# Nanobody design against an N-acetyltransferase domain-containing protein

This site on an N-acetyltransferase domain-containing protein mixes arginines and lysines with aromatic rings and a few glutamates. A binder has to cover nonpolar surface without leaving nearby charges stranded from water or partners.

Target sequence: MKTVSIEVRPGEPHEAAAIADVHRVSWLQAYGGIIPHRPLVRMVNRRDETWWRKATRGPATLLVVDVAGTIAGYATLGLSRARALPQEGEIYEIYLRPEYQGIGLGRVLFGEAKSLLKSLGCEGLVVWCLEDSANAYNFFHSAGGRDIAEGMEDFGEKHLKKVGFVWS

Starting nanobody: EVQLVESGGGLVKPGGSLRLSCAASGFTFSDYDMAWFRQAPGKEREFVSKIDWDGSTEYADSVKGRFTISRDNAKNSLYLQMNSLRAEDTAVYYCARDDGLGPFTFGIWGQGTLVTVSS

All structures and binding changes here are computed, not measured. Numbering is sequential along each chain, without an antibody scheme. Target residues are labelled as such; all others are the nanobody's.

## Step 1: p.Leu101Arg/p.Gly102Ser/p.Pro103Ile

Predicted binding by this CDR3 variant surpasses that of the starting design, making it the current lead. Arg101 keeps leucine's packing against target Tyr92 and adds a hydrogen bond to it. Ser102 hydrogen-bonds to target Arg81, whereas glycine only brushes the site. Ile103 extends proline's contacts with target Trp27 and Phe155 to target Tyr31 and Leu130. Added polar bonds and broader packing may both help, but no swap is isolated.

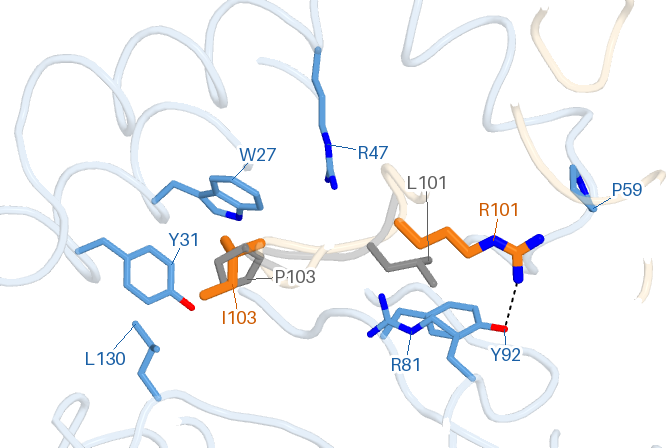
p.Pro103Ile and p.Leu101Arg, old side chains gray and new orange, with target residues including Trp27, Tyr31 and Tyr92 in blue. These views use one predicted model apiece and draw its polar contacts as dashes; a bond that most other predictions lack is treated as absent in the text.

## Step 2: p.Trp53Leu/p.Phe106Gln

Modelled binding strength for this variant seems far lower than for the current lead. Beforehand, CDR2 Trp53 rests on target Lys54 and Arg57 through Pro59, and CDR3 Phe106 on target Arg81, Trp128 and Lys162. The variant cannot be placed reliably, so blaming the lost rings is an inference.

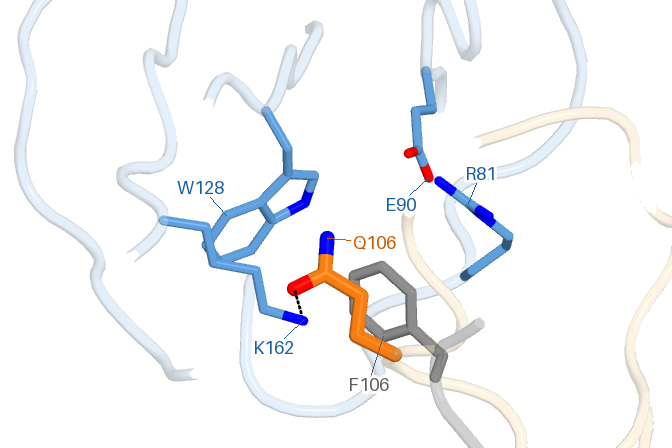
p.Phe106Gln with target Arg81, Trp128 and Lys162.

## Step 3: p.Glu58Tyr/p.Arg101Leu/p.Ser102Gly

After these swaps, predicted affinity is lower, and the lead stands. The reversions remove side chains that hydrogen-bond to target Tyr92 and Arg81, while CDR2 Glu58 has no steady partner to lose. The variant's position is too uncertain to read new contacts.

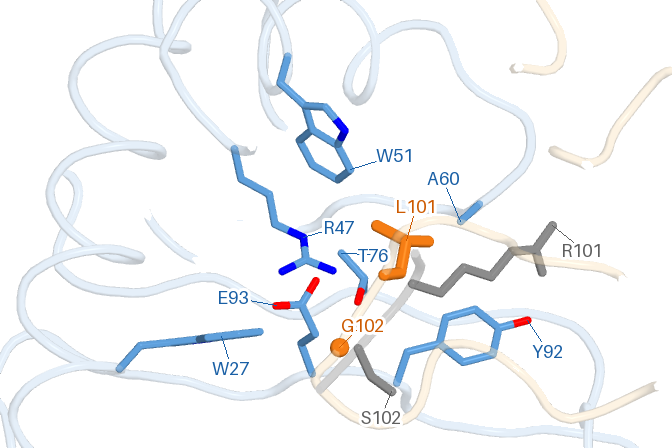
p.Arg101Leu and p.Ser102Gly with target Arg47, Tyr92 and Glu93.

## Step 4: p.Gly107Trp

Taken on its own, p.Gly107Trp appears to favor predicted binding, and it is carried forward. Neither residue at this CDR3 position steadily touches the target. Elsewhere, Asp31 gains a backbone hydrogen bond to target Arg46 and a salt bridge to target Lys54, while Asp52 shifts its salt bridge from target Lys54 to target Arg42. The benefit is probably indirect, perhaps through loop positioning.

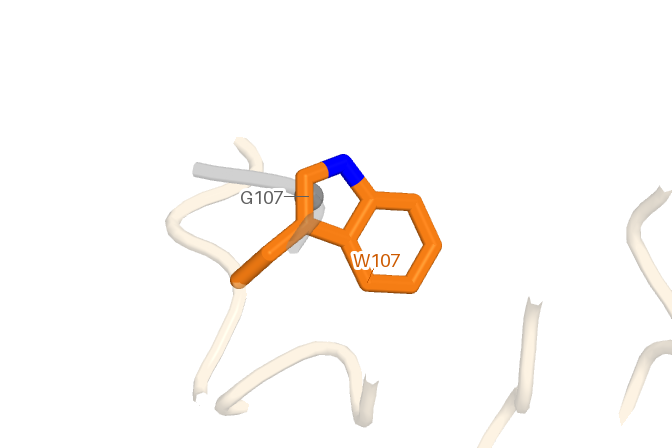
p.Gly107Trp, with no target residue near enough to draw.

## Step 5: p.Asp99Tyr/p.Phe104Gln

Should these CDR3 swaps be adopted, the target is expected to be held far more weakly, so both are dropped. In the lead, Asp99 forms a salt bridge with target Arg81, and Phe104 nestles against target Trp128, Cys129, Leu130, Glu153 and Lys162. Either loss could matter, and the variant yields no dependable complex.

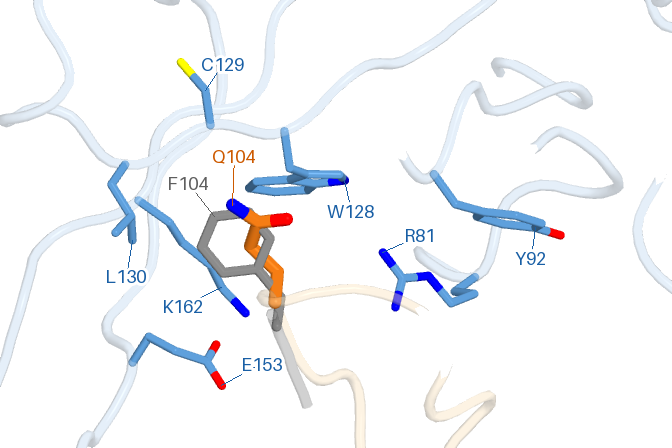
p.Phe104Gln with target Trp128, Cys129 and Leu130.

## Step 6: p.Ser102Tyr/p.Ile103Leu

Computed binding by this variant resembles that of the current lead, which stays. Tyr102 trades serine's hydrogen bond to target Arg81 for packing against target Thr76, Tyr92 and Glu93. Leu103 keeps isoleucine's aromatic neighbours, exchanges target Leu130 for target Met43, and adds a backbone hydrogen bond to target Glu93. Gains and losses plausibly cancel.

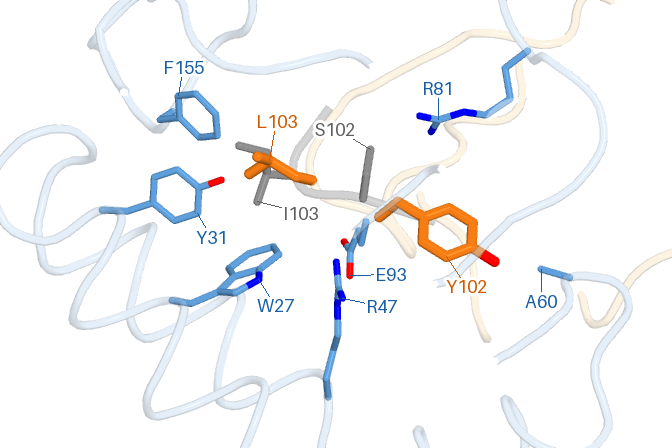
p.Ile103Leu and p.Ser102Tyr with target Trp27, Tyr31, Glu93 and Phe155.

## Step 7: p.Thr28Ser/p.Asp54Glu/p.Asp99Ala

Predicted binding strength for this variant seems far below the current lead's. CDR2 Glu54 keeps aspartate's charge but, with a longer side chain, loses the salt bridge to target Arg42; Asp52 loses its own too. Ala99 still touches target Arg81 but cannot pair with its charge. CDR1 position 28 makes no steady contact either way. Lost charge pairing is a plausible cause.

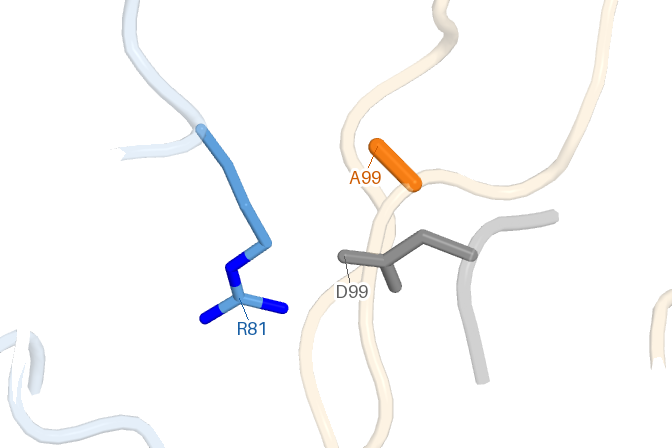
p.Asp99Ala with target Arg81.

## Step 8: p.Ser102Pro/p.Phe106Ile

After this pair, computed affinity is far lower than the lead's. Proline lacks the hydroxyl of Ser102, which bonds to target Arg81, and restricts the backbone. Isoleucine lacks the ring that lies against target Arg81, Ala82 and Trp128. No trustworthy arrangement emerges to show what replaces these contacts.

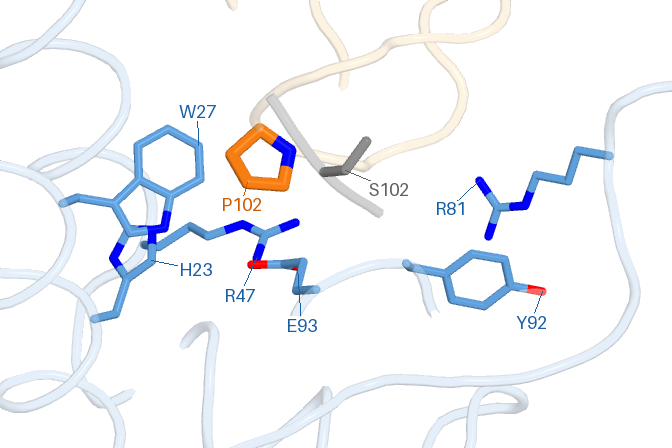
p.Ser102Pro with target Arg47, Arg81 and Tyr92.

## Step 9: p.Ser102Arg

Taken alone, p.Ser102Arg appears to strongly disfavor modelled binding, so serine stays. Arginine reaches target Tyr92 and makes a backbone hydrogen bond to target Arg47, but replaces the bond to target Arg81 with a nearby positive charge. Ile103 also loses contact with target Leu130. Since bulky tyrosine is tolerated in step 6, repulsion seems a likelier cause than size alone.

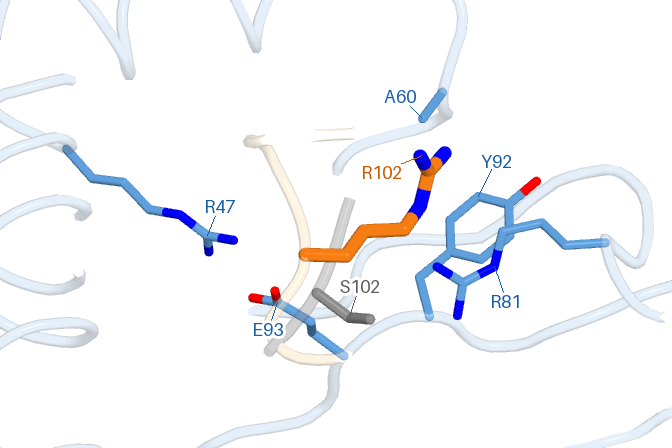
p.Ser102Arg with target Arg47, Arg81 and Tyr92.

## Step 10: p.Arg101Leu/p.Ser102Gly

Should these reversions be adopted, the target is predicted to be held more weakly; neither is kept. Leu101, like arginine, rests against target Tyr92. Gly102 gives up the bond to target Arg81 for a backbone bond to target Arg47. Asp31 and Trp53 also lose contacts with target Arg46, and Asp52 with target Arg42, suggesting that CDR3 helps seat the other loops.

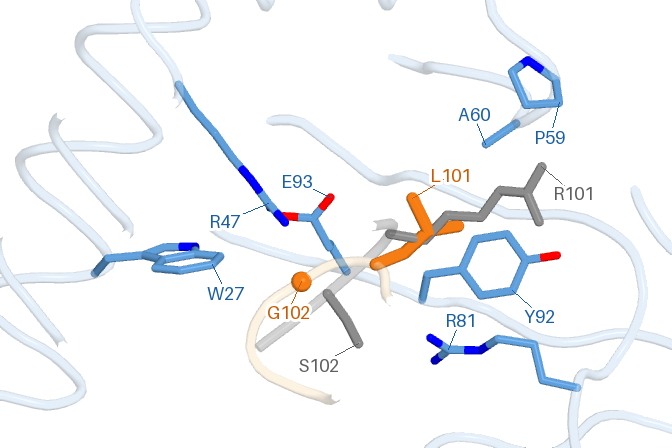
p.Arg101Leu and p.Ser102Gly with target Arg47, Arg81 and Tyr92.

## Step 11: p.Phe106Tyr

Predicted binding by the p.Phe106Tyr variant resembles that of the current lead, which keeps phenylalanine. Tyrosine retains the packing against target Arg81, though not against target Ala82 or Trp128. A flat ring beside that arginine may be what counts.

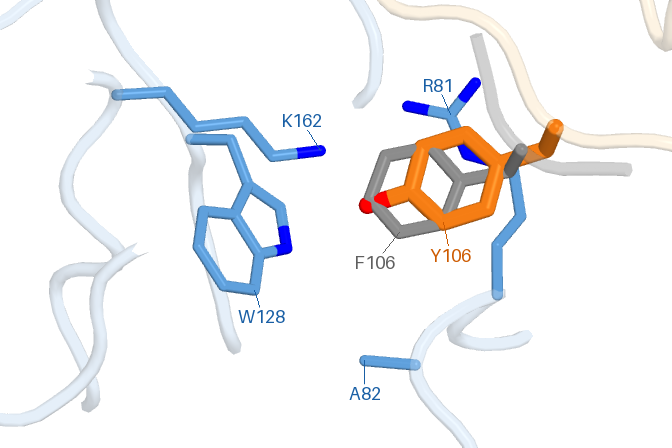
p.Phe106Tyr with target Arg81, Ala82 and Trp128.

## Step 12: p.Phe29Ile/p.Tyr32Asp

Modelled binding strength for this CDR1 variant seems far higher than for the current lead, which it replaces. Before and after, position 29 has no steady contact and position 32 only grazes target Arg46. Elsewhere, Arg101 gains a backbone hydrogen bond to target Arg47 and packing against target Arg81, which loses its salt bridge with Asp99. Extra negative charge may suit this basic surface, but the contacts do not explain so large a gain, and neither swap is tested alone.

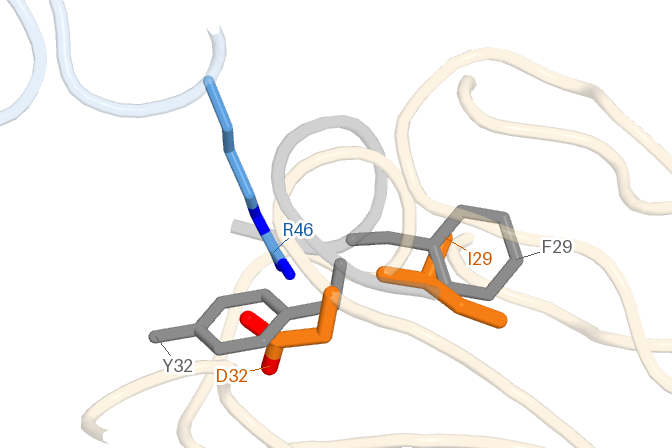
p.Tyr32Asp and p.Phe29Ile with target Arg46.

## Step 13: p.Phe106Ile

After p.Phe106Ile, predicted affinity is far lower than the new lead's. Isoleucine keeps contact with target Arg81 but loses target Ala82 and Trp128. Tyrosine does the same without penalty, so the difference may lie in a flat ring supporting the loop. Consistent with that, Arg101 loses its packing with target Arg81 and its bond to target Tyr92, and Phe104 loses its backbone bond to target Arg81.

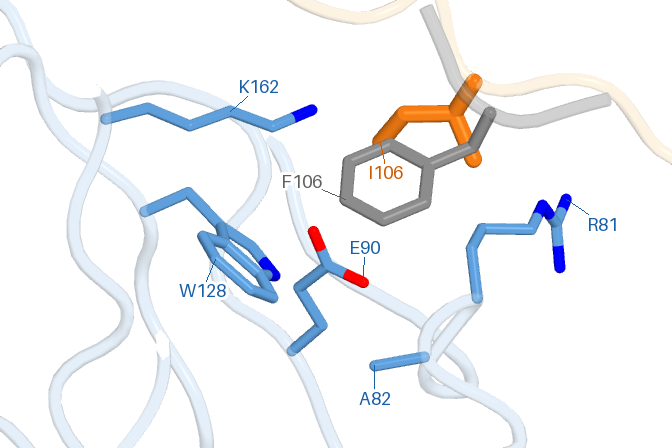
p.Phe106Ile with target Arg81, Ala82, Glu90 and Trp128.

## Step 14: p.Trp53Pro/p.Phe106Ile

Taken together, these swaps appear to strongly disfavor computed binding and are dropped. Trp53 lies against target Arg42 and Arg46, whereas proline only skims the latter. Ile106 again retains just target Arg81. Because p.Phe106Ile is costly alone, proline's share is unknown.

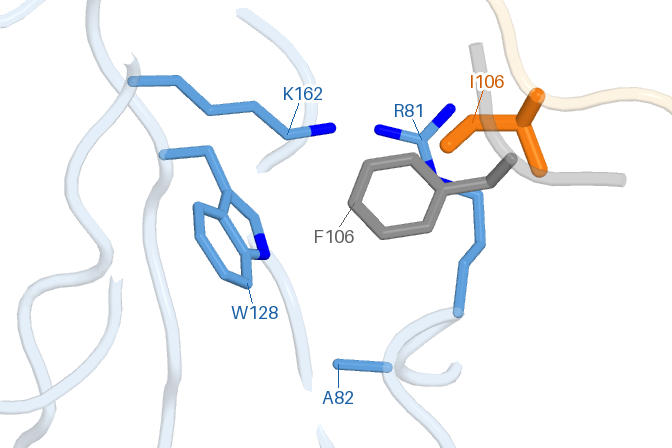
p.Phe106Ile with target Arg81, Ala82, Trp128 and Lys162.

## Step 15: p.Asp31Ser/p.Phe104Gln

Should this pair be adopted, the target is expected to be held far more weakly, so the lead stands. CDR1 Ser31 keeps the backbone bond to target Arg46 but forfeits the salt bridge to target Lys54. Gln104 still meets target Trp128 and Lys162, but loses target Cys129, Leu130 and Glu153 and the backbone bond to target Arg81. A polar amide probably fills this pocket poorly, though the lost charge may also contribute.

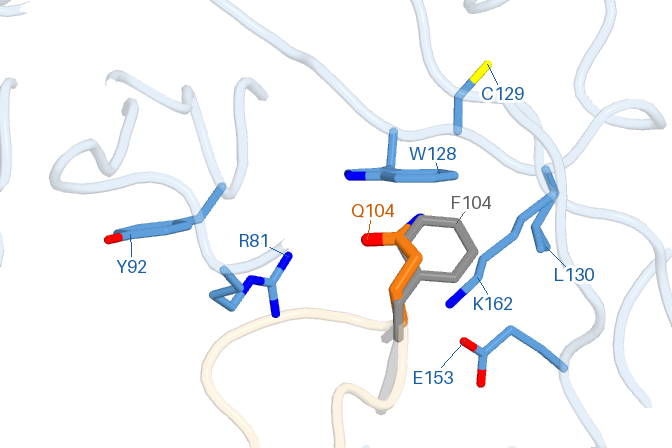
p.Phe104Gln with target Trp128, Leu130, Glu153 and Lys162.

## Step 16: p.Arg101Tyr/p.Phe106Gln

Predicted binding by this variant trails that of the current lead by a wide margin. Tyr101 lies against target Trp51, Ala60, Thr76 and Tyr92, without arginine's hydrogen bonds. Gln106 retains only target Arg81, to which Ser102 and Phe104 both lose hydrogen bonds. New salt bridges from Asp32 and Asp99 apparently do not compensate.

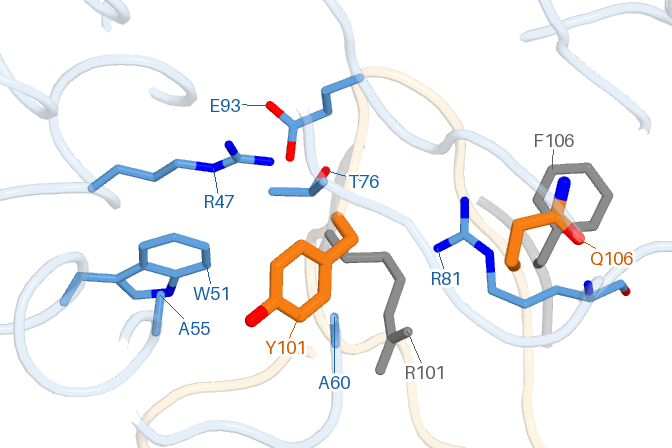
p.Arg101Tyr and p.Phe106Gln with target Trp51, Thr76 and Arg81.

## Final design: p.Phe29Ile/p.Tyr32Asp/p.Leu101Arg/p.Gly102Ser/p.Pro103Ile/p.Gly107Trp

The best design combines steps 1, 4 and 12. It is predicted to bind far better than the start, with a confidently modelled interface.

Final sequence: EVQLVESGGGLVKPGGSLRLSCAASGFTISDDDMAWFRQAPGKEREFVSKIDWDGSTEYADSVKGRFTISRDNAKNSLYLQMNSLRAEDTAVYYCARDDGRSIFTFWIWGQGTLVTVSS

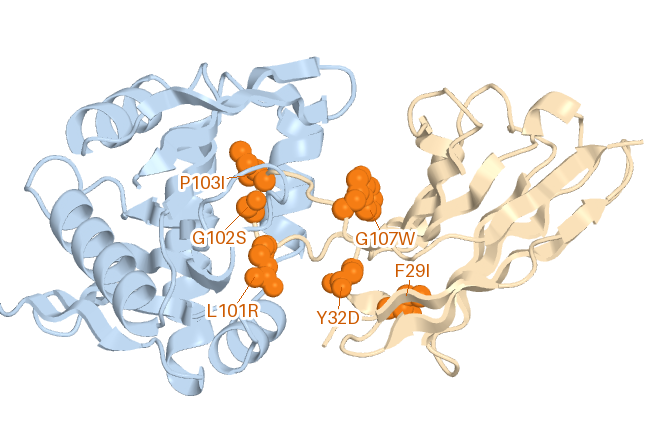
The final complex, target pale blue and nanobody pale orange, with side chains changed from the start as orange spheres.

## What this target wants

The predictions favor an interface carried by CDR3. Arg101 and Ser102 supply hydrogen bonds to target Tyr92 and Arg81, although Tyr102 paired with Leu103 is tolerated. Position 103 suits a branched nonpolar side chain against target Trp27, Tyr31 and Phe155. Position 104 suits phenylalanine against target Trp128 and Leu130, and position 106 an aromatic ring beside target Arg81.

Around that core, they favor aspartates at 31, 33, 52 and 54, plus Trp53, facing the basic patch of target Arg42, Arg46 and Lys54. Trp107 and the Ile29/Asp32 pair are worth keeping despite little direct contact.

They argue most clearly against arginine at 102 and isoleucine at 106. On the weaker evidence of combined swaps, they also discourage glutamine at 104 or 106, proline at 102, and disturbing the aspartates that face the basic patch.